This design problem pairs an antibody Fv with a carboxypeptidase-like regulatory domain-containing protein from a Flavobacteriaceae bacterium. Two sequences set it up, and residues are numbered sequentially along each chain as shown.

Target sequence: MKLFTSILMLLIVSFAGAQEKGAIQGTVLDVEANNEPLAFAKIYVKDSKANSSTDLYGTYYMNLEPGTYTLVFGFAGYQKVEVPNIIVKAGEVTTLENTILVALQIPTNLEVSKKSILKETTASLYNN

Starting Fv, heavy chain (HC) then light chain (LC): VH: DVQLQESGPSLVKPSQTLSLTCSVTGDSIESNSLSWIRKFPGNRLEYMGYVDRSGITYYNPSLKSRISITRDTSKNQYYLDLNSVTTEDTATYYCANRYLEYWGQGTLVTVSA VL: DIVLTQSPATLSVTPGNSVSLSCRASQSVYRSLHWYQQKSHESPRLLIKFISTRESGIPSRFSGSGSGTDFTLSINSVETEDFGMYFCQQTATEPLTFGGGTKLEIK

A model of the two together, with the target as the first chain:
Amino acid sequence: MKLFTSILMLLIVSFAGAQEKGAIQGTVLDVEANNEPLAFAKIYVKDSKANSSTDLYGTYYMNLEPGTYTLVFGFAGYQKVEVPNIIVKAGEVTTLENTILVALQIPTNLEVSKKSILKETTASLYNN
Amino acid sequence: DVQLQESGPSLVKPSQTLSLTCSVTGDSIESNSLSWIRKFPGNRLEYMGYVDRSGITYYNPSLKSRISITRDTSKNQYYLDLNSVTTEDTATYYCANRYLEYWGQGTLVTVSA
Amino acid sequence: DIVLTQSPATLSVTPGNSVSLSCRASQSVYRSLHWYQQKSHESPRLLIKFISTRESGIPSRFSGSGSGTDFTLSINSVETEDFGMYFCQQTATEPLTFGGGTKLEIK
């Protein structure tokens, strides 16, 4: 009687957390650069510390436990994008449609400064 | 048929600014992104940075205080400036498209007193 | 910074034999691992992107595999034109880094 109870408890402990992870992948595009892939955009899992970023090709890949997630995409100077209801299944890769980021509305004086940076100004000497 | 060609001085003195040009033929740079890469003696490659289609730049943090990547769309050229060089900046410098699929021939720059 | 450790540093092979080149990352680079070839007096050439996707014009004898931190470039039936340097590169995390390279040379 007591022996198989101990075996059952060991079996329960042995199987806990044995679920295979899934993944989410996709690409982030920059509308301001004529939909060129956006490198180093940040991806956060809502209500979690899990995060990732896009690579040089604008792609990301996240390993996550099976479940349903909301991703928040961000880049400095751009509007955040939230993608809800992403289902991750064990051993499967979920591929999202391209996520497009759009720059925040630019005030006139910021627009002049942005153009200066974009046109190879001597301000590059101050990139620290 | 896109071609990239690096040009600039082959010798630069320490503390000076290294300035290189990447000339592009076969396409307009307004629709392209460009990367700079260097190869040190001993075969070590270093990614330096890029400029995208909108002119926004990314720089390797190790170079961020010294590097500038710019372009002139009217000349169809990209530029690399590296300030305050030392002998450790001696390398072959390459331009390539952002994704490193098409490379220029490279230009050796020696930094020597 | 993510360190990519390539081994062996030099690999001697008789043409016609198959080889495997190793690249190990100091932390996961997910799928953002790419392979380059550089022959003497030439610029680097992209062979494989995203672990296993061959670039256009790359012979099918080149293949890539691996996951996470451990990656392999395989060359089935090495040809004389294949001798040179091979580099892995990661694009997942700033700063972008290359491996130290493997020299493939004739035995």

The site on the target combines strand residues, among them D30, F40, D55, T59 and Y61, with loop residues such as E32, A33, E36, P37, A39, L56, Y57, F75 and Y78. Three kinds of surface matter: an acidic region around D30, E32 and E36, with D55 a further acid; an apolar patch formed by F40, A39 and L56; and a set of tyrosines, Y57, Y61 and Y78.

The starting Fv covers this surface with both chains. On HC, R53 and R98 form salt bridges with target E36, and S33 hydrogen-bonds to the same residue. Y50 rests against A39 and L56, Y58 against F40, and Y99 against L56 and Y57. On LC, R31 touches Y61, S32 hydrogen-bonds to D55, H34 and F50 contact Y57, and L96 sits against F40 and L56. The structures and the rankings alike are computed, with every reported effect resting on how a structure prediction model rates the interface; nothing here is measured, and whether any of these designs binds is unknown.

Each candidate is compared with the baseline, meaning the best design so far. A candidate that ranks better becomes the new baseline, and its edits are carried forward.

The first candidate carries HC Y58F / LC L96M, and it ranks far worse than the starting design. In the baseline, both side chains lie against target F40, and LC L96 also reaches L56. Both replacements are apolar and not very different in size, so the edits look mild on paper. The model, however, settles on no reliable placement for either new side chain, so the contacts cannot explain the drop. Nor can the pair say which edit is responsible. The starting design remains the baseline.

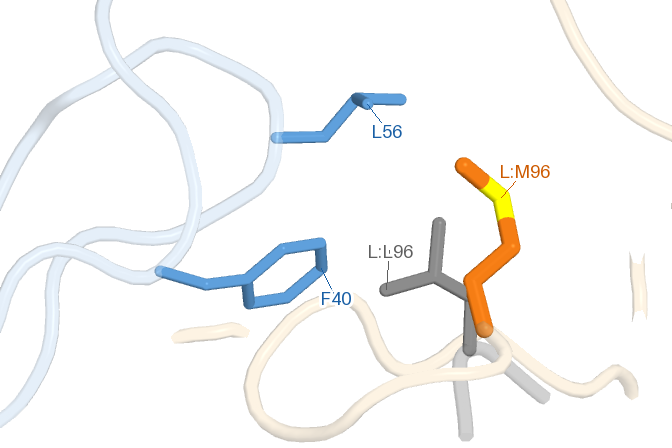
Close-up of LC L96M near target F40 and L56, with the old side chain in gray, the new one in orange and the target's residues in blue. The close-ups each come from a single predicted structure, whose polar contacts are dashed; the description keeps to bonds found in a majority of the models.

Next comes HC I56R, in the second heavy-chain loop, and it outperforms the baseline in silico. I56 makes only marginal contact with target Y78. The arginine forms a salt bridge with D30 and both hydrogen-bonds to and lies against Y78, while HC Y50 loses its contact with A39. A likely reason for the gain is charge: a positive side chain suits an acidic part of the target better than an apolar one does. HC R56 is carried forward.

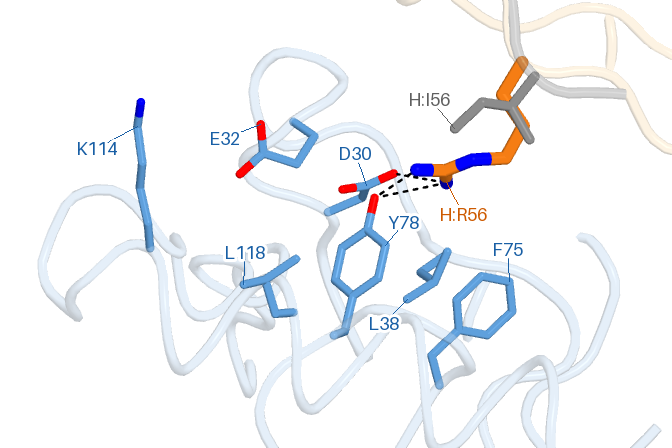
Close-up of HC I56R with target residues including D30, F75 and Y78.

LC R31T, in the first light-chain loop, ranks worse than the baseline. R31 rests against target Y61, and the shorter threonine keeps no steady contact with the target. HC R98 gains a contact with E36 elsewhere in the interface, but this does not rescue the ranking. The simplest inference is size: threonine is too short to replace what arginine does beside Y61. The baseline keeps R31.

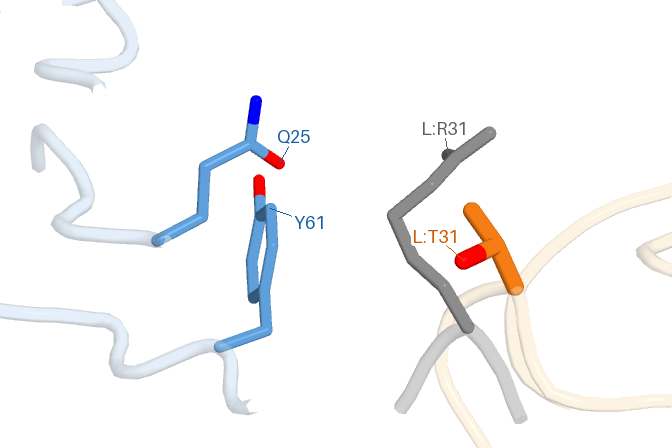
Close-up of LC R31T beside target Q25 and Y61.

The following candidate joins HC Y50A / LC L96H, and in silico it underperforms the baseline by a wide margin. HC Y50 lies against target L56, and LC L96 covers F40 and L56. The pair therefore removes a large aromatic side chain and puts a polar ring in place of an apolar one, both next to the apolar patch. Loss of apolar cover is a plausible cause, but neither new side chain is placed with confidence, and the two effects cannot be separated. Neither edit is kept.

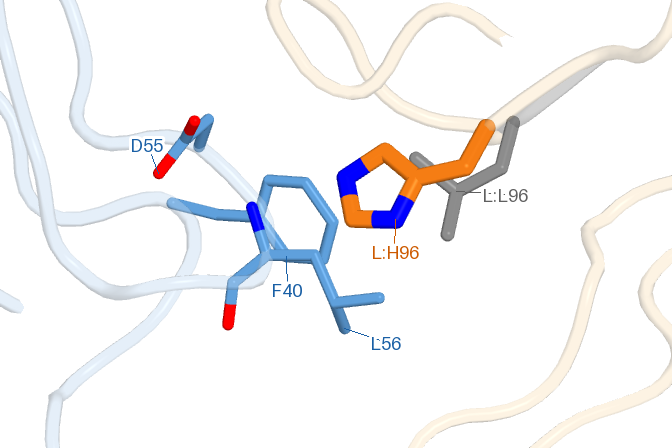
Close-up of LC L96H near target F40, D55 and L56, with the variant laid onto the earlier design's pose.

LC R31W returns to the position where threonine was tried, this time with a large aromatic side chain. It too ranks worse. The tryptophan does make contact, touching target Y60 as well as Y61, and HC R98 again gains a contact with E36. On the other side of the ledger, the backbone hydrogen bond from HC Y99 to Y57 disappears. Losing it may contribute to the result, and the candidate shows that more contact at one position need not improve the whole interface. R31 stays.

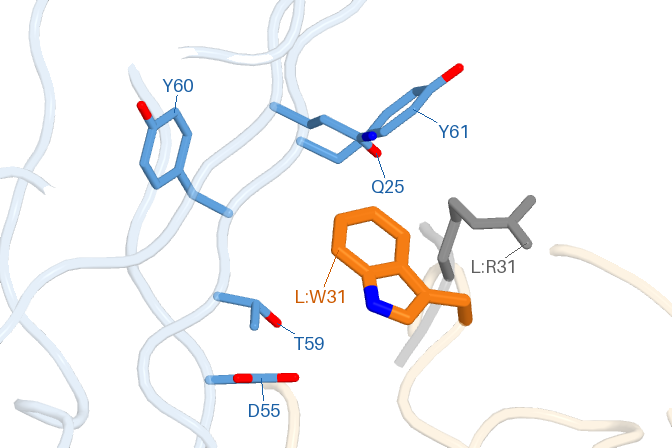
Close-up of LC R31W with target residues including Q25, Y60 and Y61.

HC Y58N changes the tyrosine facing target F40 into a much smaller, polar asparagine, and the candidate ranks better than the baseline. Before the edit, Y58 lies against F40; afterwards, N58 does the same. The listed contacts are thus unchanged and do not explain the improvement. What can be said is that a large aromatic ring is not required here, at least in the model. N58 joins R56 in the new baseline.

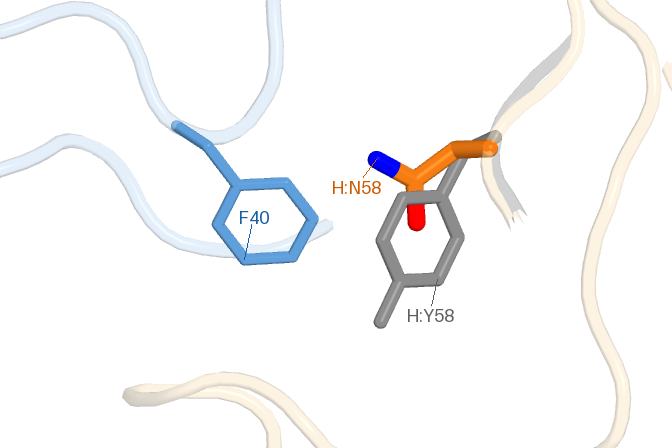
Close-up of HC Y58N beside target F40.

With LC S32N, the ranking turns out worse. S32 both touches target D55 and hydrogen-bonds to it. Asparagine is also polar and slightly larger, and it still touches D55, but the hydrogen bond is gone. That loss offers a reasonable explanation: a polar side chain helps an acidic residue most when it actually engages it. The baseline retains S32.

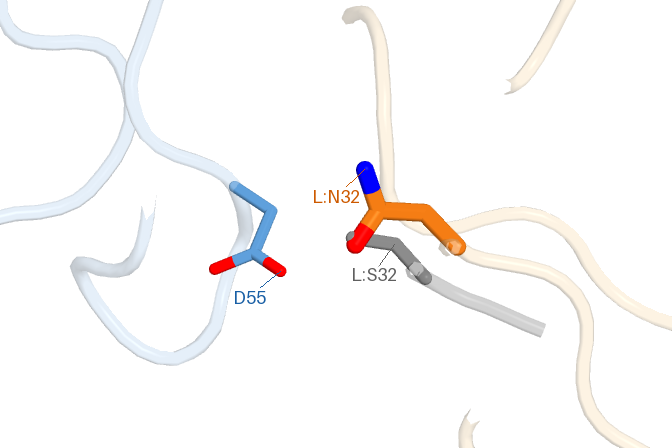
Close-up of LC S32N beside target D55.

LC F50M, in the second light-chain loop, ranks about the same as the baseline. F50 rests against target Y57, and so does the methionine. Both side chains are sizeable and apolar, which probably accounts for the small difference: a flexible apolar chain can stand in for an aromatic ring against this tyrosine. Because the candidate brings no clear gain, F50 is kept.

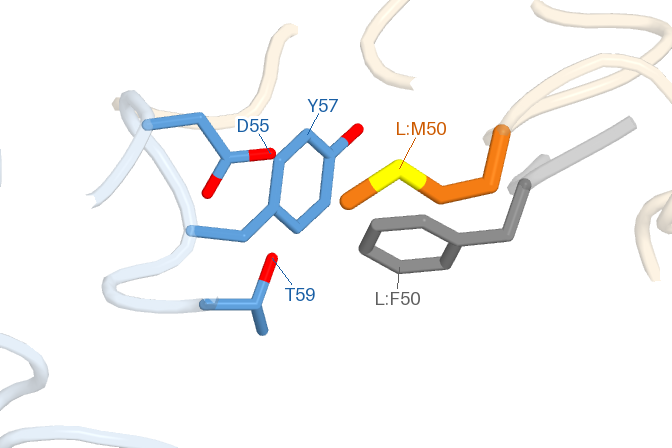
Close-up of LC F50M with target D55, Y57 and T59.

Another pair follows, LC R31L / LC K49V, and it ranks far worse. R31 touches target Y61, whereas L31 holds no steady contact. Framework residue K49 lies at the edge of the interface, just grazing Y57, and V49 does likewise. Around them, LC Y30 picks up a contact with Y61, while HC R53 loses its hydrogen bond to the backbone of N34. Both edits remove a positive charge, which may suit this acidic target poorly, but the pair cannot show how much each one matters. The baseline does not change.

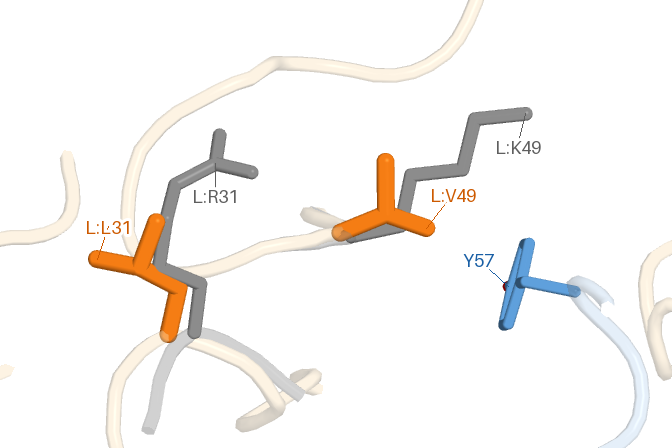
Close-up of LC R31L / LC K49V near target Y57, with the old binder laid onto the new pose.

LC P95A, in the third light-chain loop, outperforms the baseline in silico. Neither the proline nor the alanine has a steady contact with the target, and the neighboring L96 even loses its contact with F40. The contacts therefore leave the gain unexplained. Proline restricts a backbone more than alanine does, so a change in loop flexibility is possible, though nothing here demonstrates it. A95 is carried forward with HC R56 and N58.

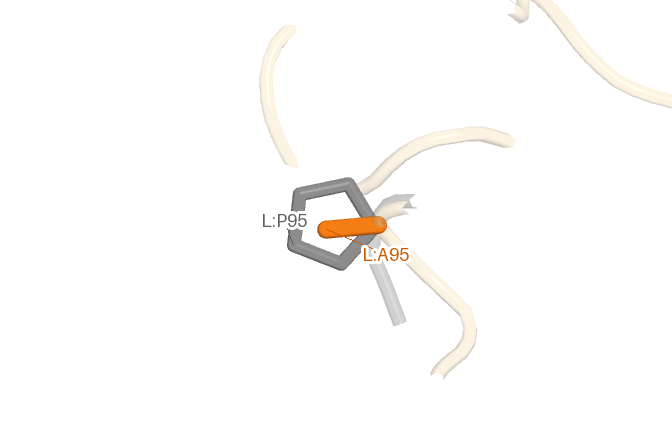
Close-up of LC P95A, with no target residue close enough to be drawn.

HC D52N ranks about the same as the baseline. D52 is an acid sitting near two target acids, D30 and E36, an arrangement that looks unfavorable. Asparagine removes the negative charge at nearly the same size, and it grazes D30, A33 and E36. Yet other contacts go missing: the backbone hydrogen bond from HC R53 to E36, the hydrogen bond from HC R56 to Y78, and the contact of LC L96 with L56. Relief from repulsion may be offset by these losses. D52 remains.

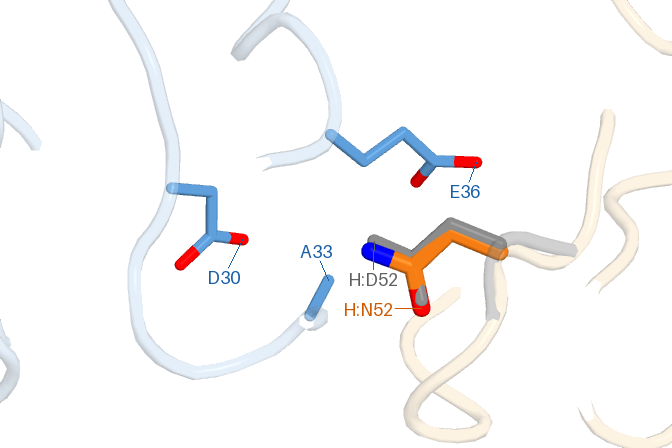
Close-up of HC D52N near target D30, A33 and E36, with the old binder laid onto the new pose.

HC Y50F / LC L96I revisits two positions together, and the candidate ranks better than the baseline. HC Y50 touches target L56 beforehand; F50 reaches both A39 and L56. LC L96 likewise starts with L56 alone, and I96 covers F40 as well. Both new side chains are apolar, a sensible match for an apolar patch, and contact broadens at each position. The credit still belongs to the pair, since neither edit is tested alone. Both enter the new baseline.

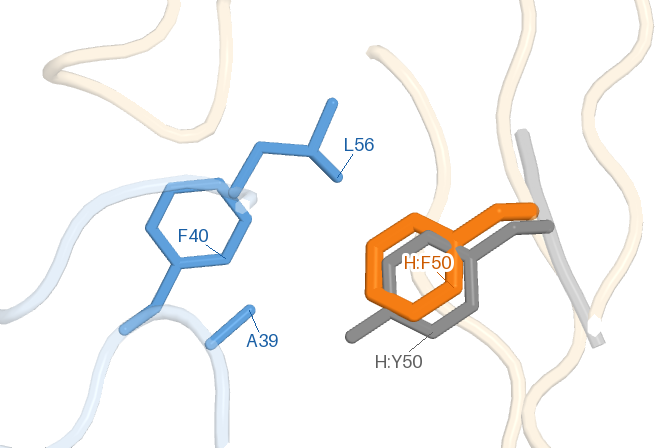
Close-up of HC Y50F near target A39, F40 and L56.

LC S32Y puts a bulky aromatic residue where asparagine was tried earlier, and it ranks far worse. On contacts alone this might surprise: Y32 touches D55 and T59 and hydrogen-bonds to the backbone of T59 and Y61, and LC T91 gains a hydrogen bond to D55. But S32's own hydrogen bond to D55 is lost, as is the contact between LC Y30 and Y61. Tyrosine's bulk may disturb an arrangement that suits a small residue. S32 is retained.

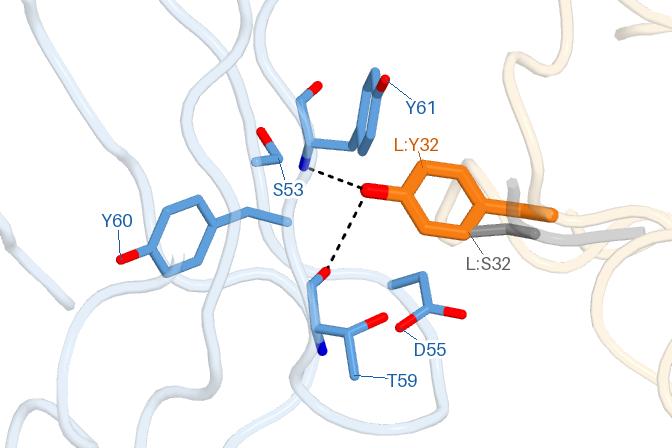
Close-up of LC S32Y with target residues including D55, T59 and Y61.

The last candidate, HC S54R, ranks about the same as the baseline. S54 touches target A33. The arginine keeps that contact, adds E32 and hydrogen-bonds to Y78, while HC R53 gains a salt bridge with E36 and a hydrogen bond to the backbone of A33. A longer, positive side chain plausibly finds partners in this acidic region, yet the extra contacts do not lift the ranking. S54 therefore stays.

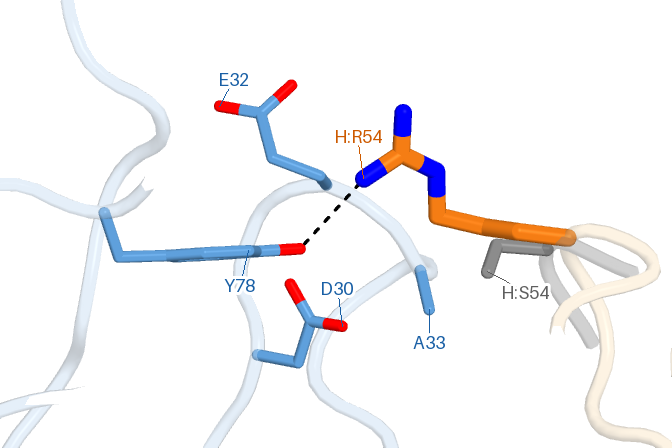
Close-up of HC S54R near target D30, E32, A33 and Y78.

The overall best design is thus the baseline left by HC Y50F / LC L96I. It differs from the starting Fv by HC Y50F, I56R and Y58N and LC P95A and L96I, and it ranks far better than that start in silico.

Final Fv, heavy chain then light chain: VH: DVQLQESGPSLVKPSQTLSLTCSVTGDSIESNSLSWIRKFPGNRLEYMGFVDRSGRTNYNPSLKSRISITRDTSKNQYYLDLNSVTTEDTATYYCANRYLEYWGQGTLVTVSA VL: DIVLTQSPATLSVTPGNSVSLSCRASQSVYRSLHWYQQKSHESPRLLIKFISTRESGIPSRFSGSGSGTDFTLSINSVETEDFGMYFCQQTATEAITFGGGTKLEIK

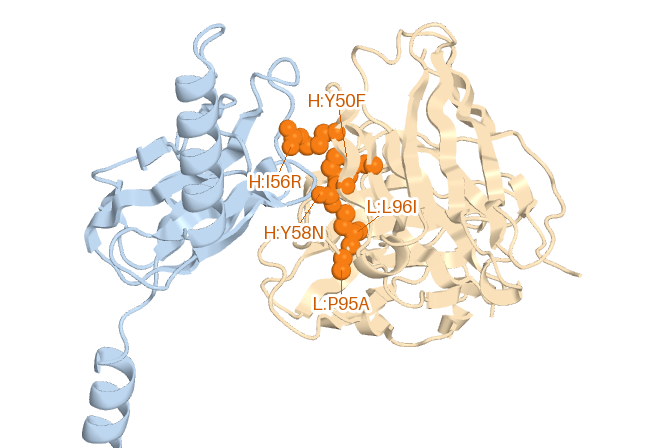
The whole final complex, with the target in pale blue, the binder in pale orange and the side chains that differ from the start shown as orange spheres.

What does this target want from a binder? The predictions favor positive side chains facing its acids. HC R53 and R98 engage E36 in the final model, though neither is varied here. At HC 56, arginine ranks better than isoleucine; its contact with Y78 persists in the final model, while the salt bridge with D30 is no longer listed.

Against A39, F40 and L56, the predictions favor apolar side chains at HC 50 and LC 96. Phenylalanine and isoleucine succeed there as a pair, while alanine with histidine fails. The failure of methionine at LC 96, tested alongside HC Y58F, warns that being apolar may not be enough. At HC 58, asparagine is preferred to tyrosine, for reasons the contacts do not reveal.

On the light chain, position 31 favors arginine beside Y61: threonine and tryptophan both rank worse, and leucine does so in a pair. Position 32 favors a small serine that hydrogen-bonds to D55, so asparagine and tyrosine are best avoided. Position 50 accepts either phenylalanine or methionine against Y57, and position 95 favors alanine over proline without touching the target. HC 52 and 54 tolerate the edits tried but gain nothing clear from them. The broader lesson is to judge the whole interface, because a side chain that adds contacts can still leave the predicted ranking unchanged or worse.